The target here is a bacterial acyltransferase, and the binder is a nanobody, a single antibody domain that must hold the target with one compact face. The site poses a mixed chemical problem. A proline-rich stretch offers flat, greasy surface with few polar handles, while close by lie aromatic rings, a histidine and charged side chains of both signs. A binder has to cover the prolines, yet any charge it brings must meet the right partner.

Target sequence: MSFAKGIDIRSPHLVEIGHHVSFGKNFTCEVDVRIGNHVLVSSNVSFIGKDHPFEDPSTTVYEAARLDNSFVEVGSDVLIGFGSIIVGSVRVGDGCIIGAGSVVVQDLPPYTVCAGVPAKPIRPRYRHSSEGELQPESPPERVD
Starting nanobody sequence: EVQLVESGGGLVQAGGSLRLSCVASGITISHDTLAWYRQPPGNERDWVATIKDSSTWYADSVKGRFTVSRDNAKNTLYLQMNSLEPEDTATYYCWDHEAEIWGQGTLVTVSS

Backbone model:
């Protein structure tokens, strides 16, 4: 565990971070990373890679070779909630909202509220327009 | 007058394939973020797939079996569903993020 104050990035190959990106306390990144613009990364967020393989009965977890380097790609206008863990390789789409304490293990679609362990899309990010309000989550259906 | 209309649903045996269409009218979808959701009988709506420009995203349960695509000339969003399973039974809805509208839904029933 790396709990250095501030940002702790240990990716050997690629770090690309856009404009207006804010990191909370204790951010850790152990993978290649690309982050777009206007991104809020809350405190205690970690980007980690896959660990050691564990399905080969001919070796122990300690002695198994580590998997290849992973990556995390984050779009623009993203919120990553407090205490979330992103396990690469994954792509987090533009406008994605990741709820606090989430564990992200798969790609997340843009403009979607996602949360949980493992994190899953819950709903479209925007529910209502100001005029001509629609039925965004529960469209009517006819049961035969 | 802005609407999305799904079609292509129906009854199919497990292992079969279907292609859903979502035709947009009153808007141009070529640059929009578009998604498919589905609502299994008696359950909450689940996310299936999203497309924006050339990028696509899929729920784990459909990855490798479903393909989302768009034909801008026809203003139509597609969902190609292969290797269908009974658990894929649901009403499928398309969603346009920029327009903030849903389609009316098309029912897919997968029999074992």

Numbering runs sequentially along each chain as shown, so nanobody positions do not follow an antibody numbering scheme. Every structure and every outcome described here is a model's prediction; none has been measured in an experiment.

In the modelled starting complex, the binder's Trp57 lies against the target's Asp107, Leu108, Pro109 and Pro110, and its side chain hydrogen-bonds to the backbone of Leu108. Binder Thr50 and Trp47 also cover this proline stretch. From the third binding loop (CDR3), Trp95 rests on target Pro124, and His97 contacts target Tyr111 and Tyr126.

Trial 1 makes the mutation Glu100→Arg in CDR3, and it outperforms the starting design in silico, becoming the current lead. Glu100 only grazes the target's Tyr126, His128 and Ser129. Arg100 lies firmly against Tyr126 and Ser129, and its backbone hydrogen-bonds with that of Ser129. The binding pose also shifts, bringing binder Trp95 onto His128 and Trp57 onto Arg91. A negative charge probably suits this spot poorly, though the shift may contribute.

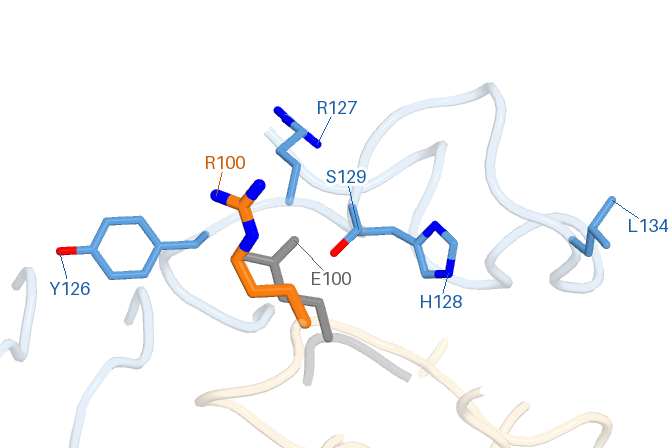
Glu100→Arg, with the old side chain in gray, the new one in orange and target residues, including Tyr126 and Ser129, in blue. Here and below, any dashes link polar atoms that lie close in one sampled model; the text goes by what most predictions agree on, which may be fewer bonds.

Trial 2 combines Ser55→Asp in CDR2 with Arg100→Asp. Predicted affinity is much lower, and the lead stays as it was. Ser55 makes only slight contact with target Arg91, whereas Asp55 forms a salt bridge with it. At position 100, however, the contacts with Tyr126 and Ser129 disappear, leaving a light touch on His128, and binder Trp95 and Trp102 both lose their packing against His128. The damage at position 100 may outweigh the new salt bridge, but the pair does not separate the two effects.

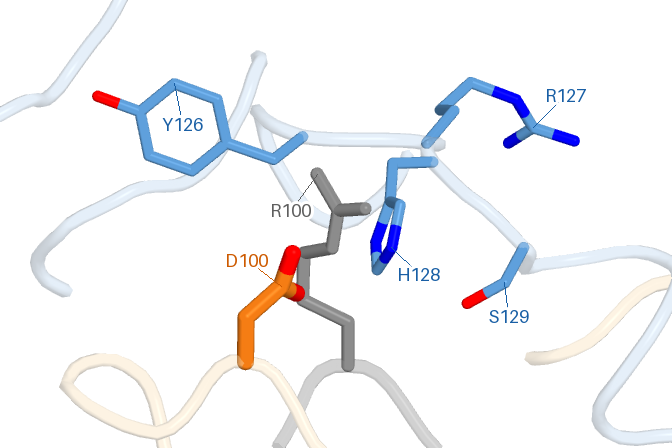
Arg100→Asp, shown with target Tyr126, Arg127, His128 and Ser129.

Trial 3 pairs Lys52→Arg with Ser55→Asp, both in CDR2. Together they are predicted to be beneficial, and the double mutant becomes the current lead. Lys52 has no lasting contact with the target, while Arg52 reaches Asp94 and forms a salt bridge. Asp55 again pairs with Arg91. Two matched pairs of opposite charge plausibly explain the gain, although the trial cannot say how much each contributes.

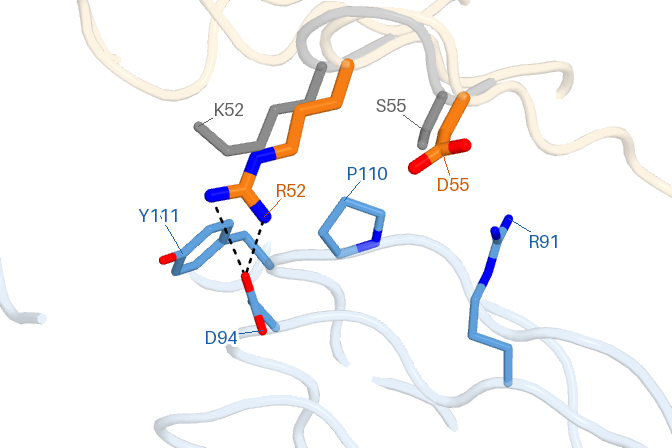
Lys52→Arg and Ser55→Asp, shown with target Arg91 and Asp94.

Trial 4 changes CDR3 twice, with Trp95→Tyr/Glu98→Leu. The variant underperforms the current lead by a wide margin in silico, so it is not carried forward. In the lead, Trp95 covers target Pro124, Tyr126 and His128, while Glu98 has no stable contact. The model gives no reliable placement for the variant, so there are no new contacts to interpret. Tyrosine's smaller ring may fill the Trp95 site less well, but the change at position 98 could also matter.

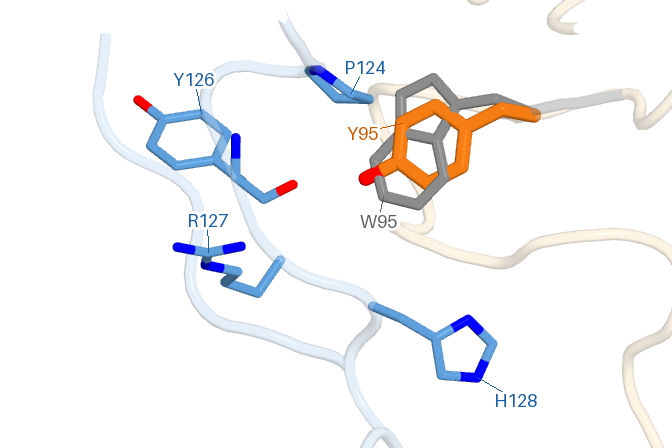
Trp95→Tyr, laid onto the earlier design's pose beside target Pro124, Tyr126 and His128.

Trial 5 tests Arg52→Lys/Ile101→Tyr. The combination is predicted to be neutral, and the lead is kept. Lys52 loses the steady contact with Asp94, salt bridge included, while Tyr101 stays against His128 just as Ile101 does. Lysine may retain some benefit simply by keeping a positive charge near Asp94.

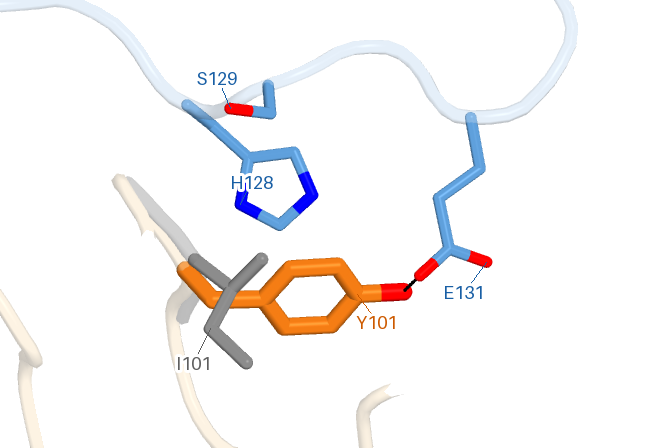
Ile101→Tyr, shown with target His128, Ser129 and Glu131.

Trial 6 places acids at two positions, Arg52→Glu/Arg100→Glu. Predicted affinity is lower than the lead's, and the lead stands. Glu52 sits near Asp94, a like charge, and leans on Pro110 instead. Glu100 still contacts Tyr126 but loses Ser129. The pose shifts as well: binder Thr50 gives up Pro109, Trp95 gives up His128, and Trp102 loses its backbone hydrogen bond to His128. Charge repulsion at position 52 is a likely factor, but its share cannot be isolated.

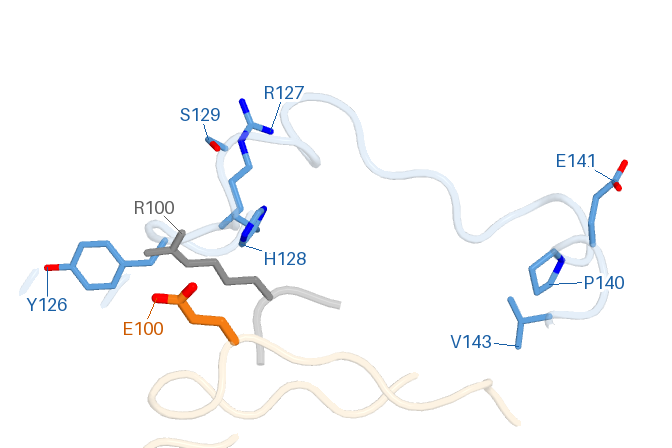
Arg100→Glu, shown with target Tyr126, His128 and Ser129.

Trial 7 is a single mutation in CDR2, Thr50→Ile. It is predicted to be strongly deleterious, and the lead does not change. Thr50 sits against target Pro109 and Pro110. With Ile50 the model no longer settles on a trustworthy pose, so the contacts cannot show why. One possibility is that the bulkier, wholly nonpolar side chain fits poorly in this close-packed spot.

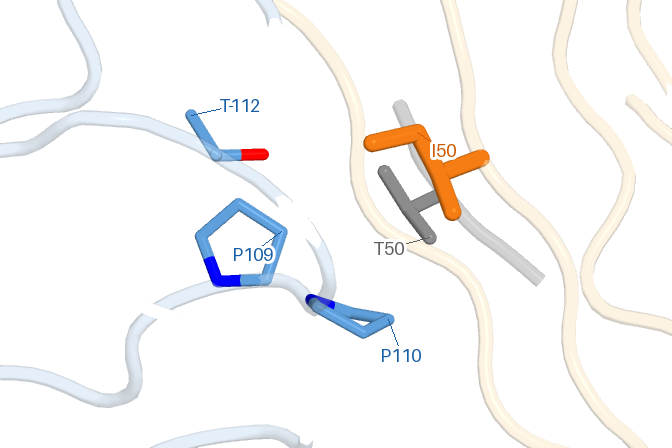
Thr50→Ile, shown with target Pro109, Pro110 and Thr112.

In trial 8, Trp95→Arg is tested alone. The variant falls far below the lead in silico and is set aside. Trp95 spans Pro124, Tyr126 and His128; for Arg95, the model offers no dependable pose. A charged, flexible side chain is probably a poor replacement for a broad aromatic surface here.

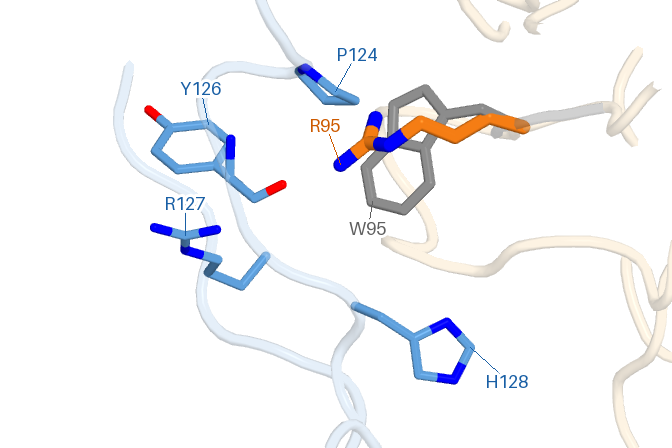
Trp95→Arg, laid onto the earlier design's pose beside target Pro124, Tyr126 and His128.

Trial 9 joins Arg52→Leu in CDR2 to Ala99→Arg in CDR3. Predicted affinity drops sharply, leaving the lead in place. Leu52 loses the salt bridge with Asp94 and only skims Pro110 and Arg142, while Arg99 finds no lasting partner. Binder Trp57 regains a side-chain hydrogen bond to the backbone of Leu108, but Arg100 loses Ser129 and Trp102 loses its backbone hydrogen bond to His128. An uncharged leucine cannot pair with Asp94, which may be part of the cost; the contribution of Arg99 remains unknown.

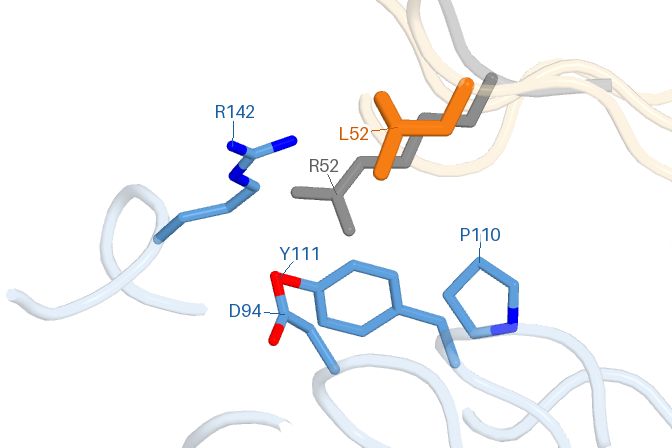
Arg52→Leu, shown with target Asp94, Pro110 and Arg142.

Trial 10 keeps Arg52→Leu but joins it to Arg100→Gln. This pair, too, is predicted to be highly deleterious, and the lead remains. Leu52 again loses Asp94. Gln100 holds on to Tyr126 but not Ser129, and in a shifted pose binder Trp95 loses Tyr126, Ile101 loses His128 and Trp102 loses its backbone hydrogen bond to His128. Losing the charge pair with Asp94 is again a plausible factor, but the trial does not show which mutation does more harm.

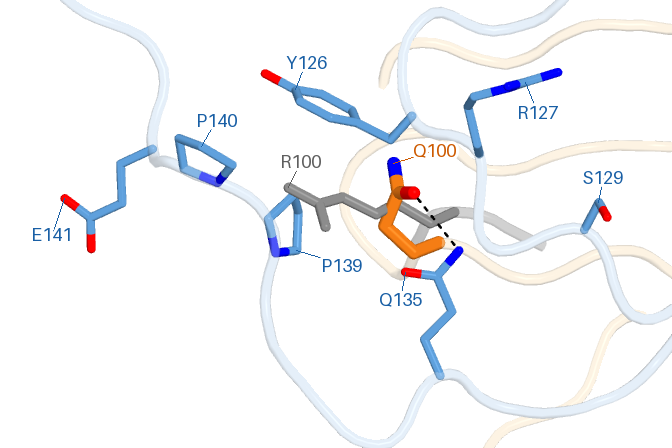
Arg100→Gln, shown with target Tyr126, Arg127 and Ser129.

Trial 11 makes one change, Arg100→Phe. It underperforms the current lead in silico and is not adopted. Phe100 keeps Tyr126 and adds Pro136 and Pro139, yet the backbone pairing with Ser129 is gone. Trp95 also loses Tyr126 and His128, and Trp102 loses its backbone hydrogen bond to His128. The new greasy contacts apparently do not repay the disruption around this bulky ring.

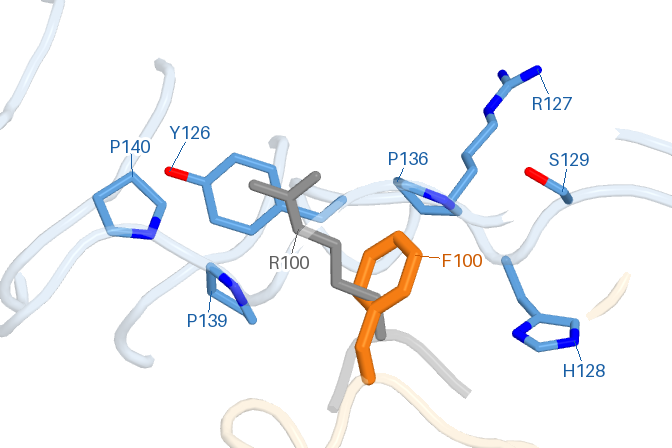
Arg100→Phe, shown with target Tyr126, Ser129, Pro136 and Pro139.

Trial 12 returns to position 95 with Trp95→Val. Predicted affinity is far lower, so the lead holds. Val95 has no stable contact with the target. The pose shifts, and some contacts appear, including a side-chain hydrogen bond from binder His97 to the backbone of Tyr111, while His97 loses its packing on Tyr126. Valine is probably too small to replace the surface that tryptophan covers.

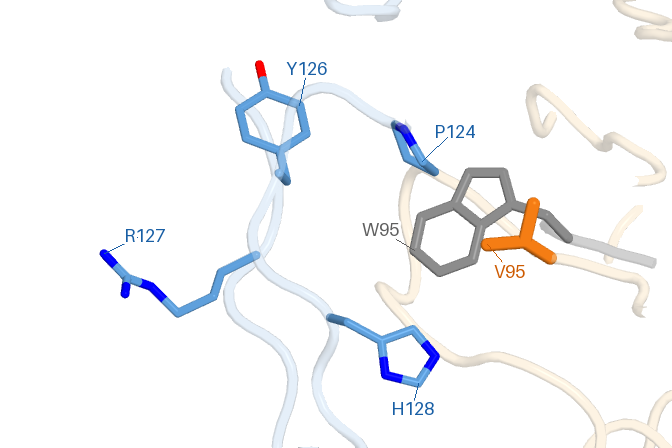
Trp95→Val, shown with target Pro124, Tyr126 and His128.

Trial 13 tests Arg100→Thr, which is predicted to be neutral; the lead is retained. Thr100 merely brushes Tyr126, Arg127, His128 and Ser129, so most of arginine's contacts vanish without a predicted penalty. Those contacts therefore seem not to be essential.

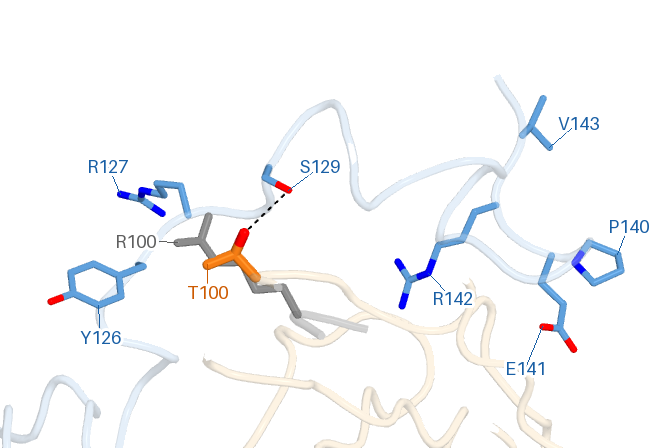
Arg100→Thr, shown with target Tyr126, Arg127 and Ser129.

Trial 14 examines Arg100→His. It performs on a par with the lead in silico, and the lead is unchanged. His100 preserves the packing against Tyr126 and Ser129 and the backbone pairing with Ser129, which fits the even result.

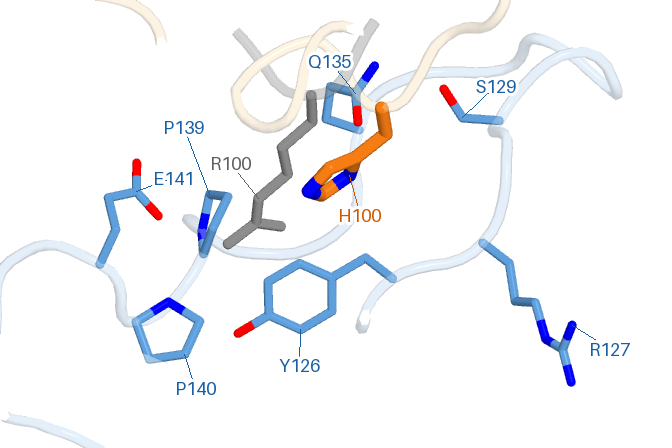
Arg100→His, shown with target Tyr126, Arg127 and Ser129.

Trial 15 puts the original residue back into the lead, Arg100→Glu. This is predicted to be deleterious, and the lead is not replaced. Glu100 touches Tyr126, Arg127 and His128 only lightly, and Trp102 loses its backbone hydrogen bond to His128. Thr100 makes similarly light contacts without a penalty, so the negative charge is the likelier problem.

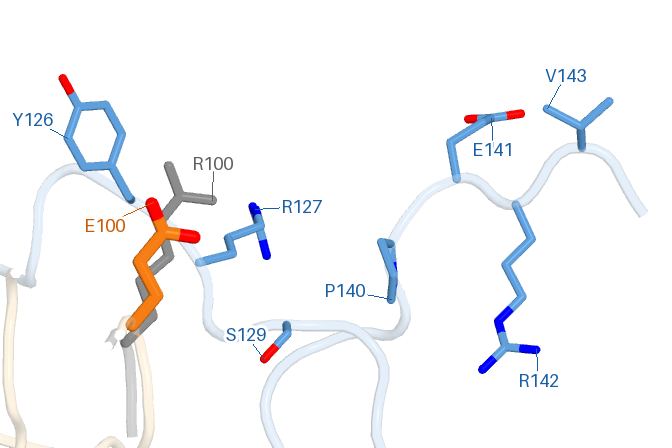
Arg100→Glu, shown with target Tyr126, Arg127 and Ser129.

The best design overall is therefore the lead from trial 3, which carries Glu100→Arg, Lys52→Arg and Ser55→Asp. It is predicted to be far better than the starting nanobody.

Best design sequence: EVQLVESGGGLVQAGGSLRLSCVASGITISHDTLAWYRQPPGNERDWVATIRDSDTWYADSVKGRFTVSRDNAKNTLYLQMNSLEPEDTATYYCWDHEARIWGQGTLVTVSS

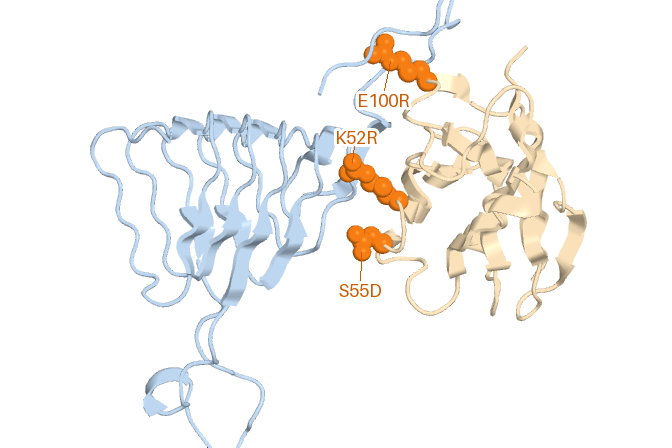
The whole final complex, with the target in pale blue, the binder in pale orange and the side chains that differ from the start as orange spheres.

The predictions favor a binder that covers the target's prolines and aromatic rings with well-fitted side chains and places charge only where it has a partner. Position 95 calls for tryptophan, set against Pro124, Tyr126 and His128: arginine and valine each fail badly alone, and tyrosine does so alongside a second mutation. Position 50, against Pro109 and Pro110, favors threonine over isoleucine. Position 52 appears to want a positive charge near Asp94. Arginine forms the salt bridge and lysine seems tolerated, whereas glutamate and leucine appear only in losing pairs, so their separate costs are uncertain. Aspartate at position 55 is a reasonable partner for Arg91, but its own benefit is never isolated. Position 100 accepts arginine, histidine or threonine, while glutamate and phenylalanine are best avoided; aspartate and glutamine are tested only in combination. Binder Trp57, Trp47, Tyr37, His97 and Trp102 also contribute contacts in the final model, but with no mutations tried there, their importance remains an inference.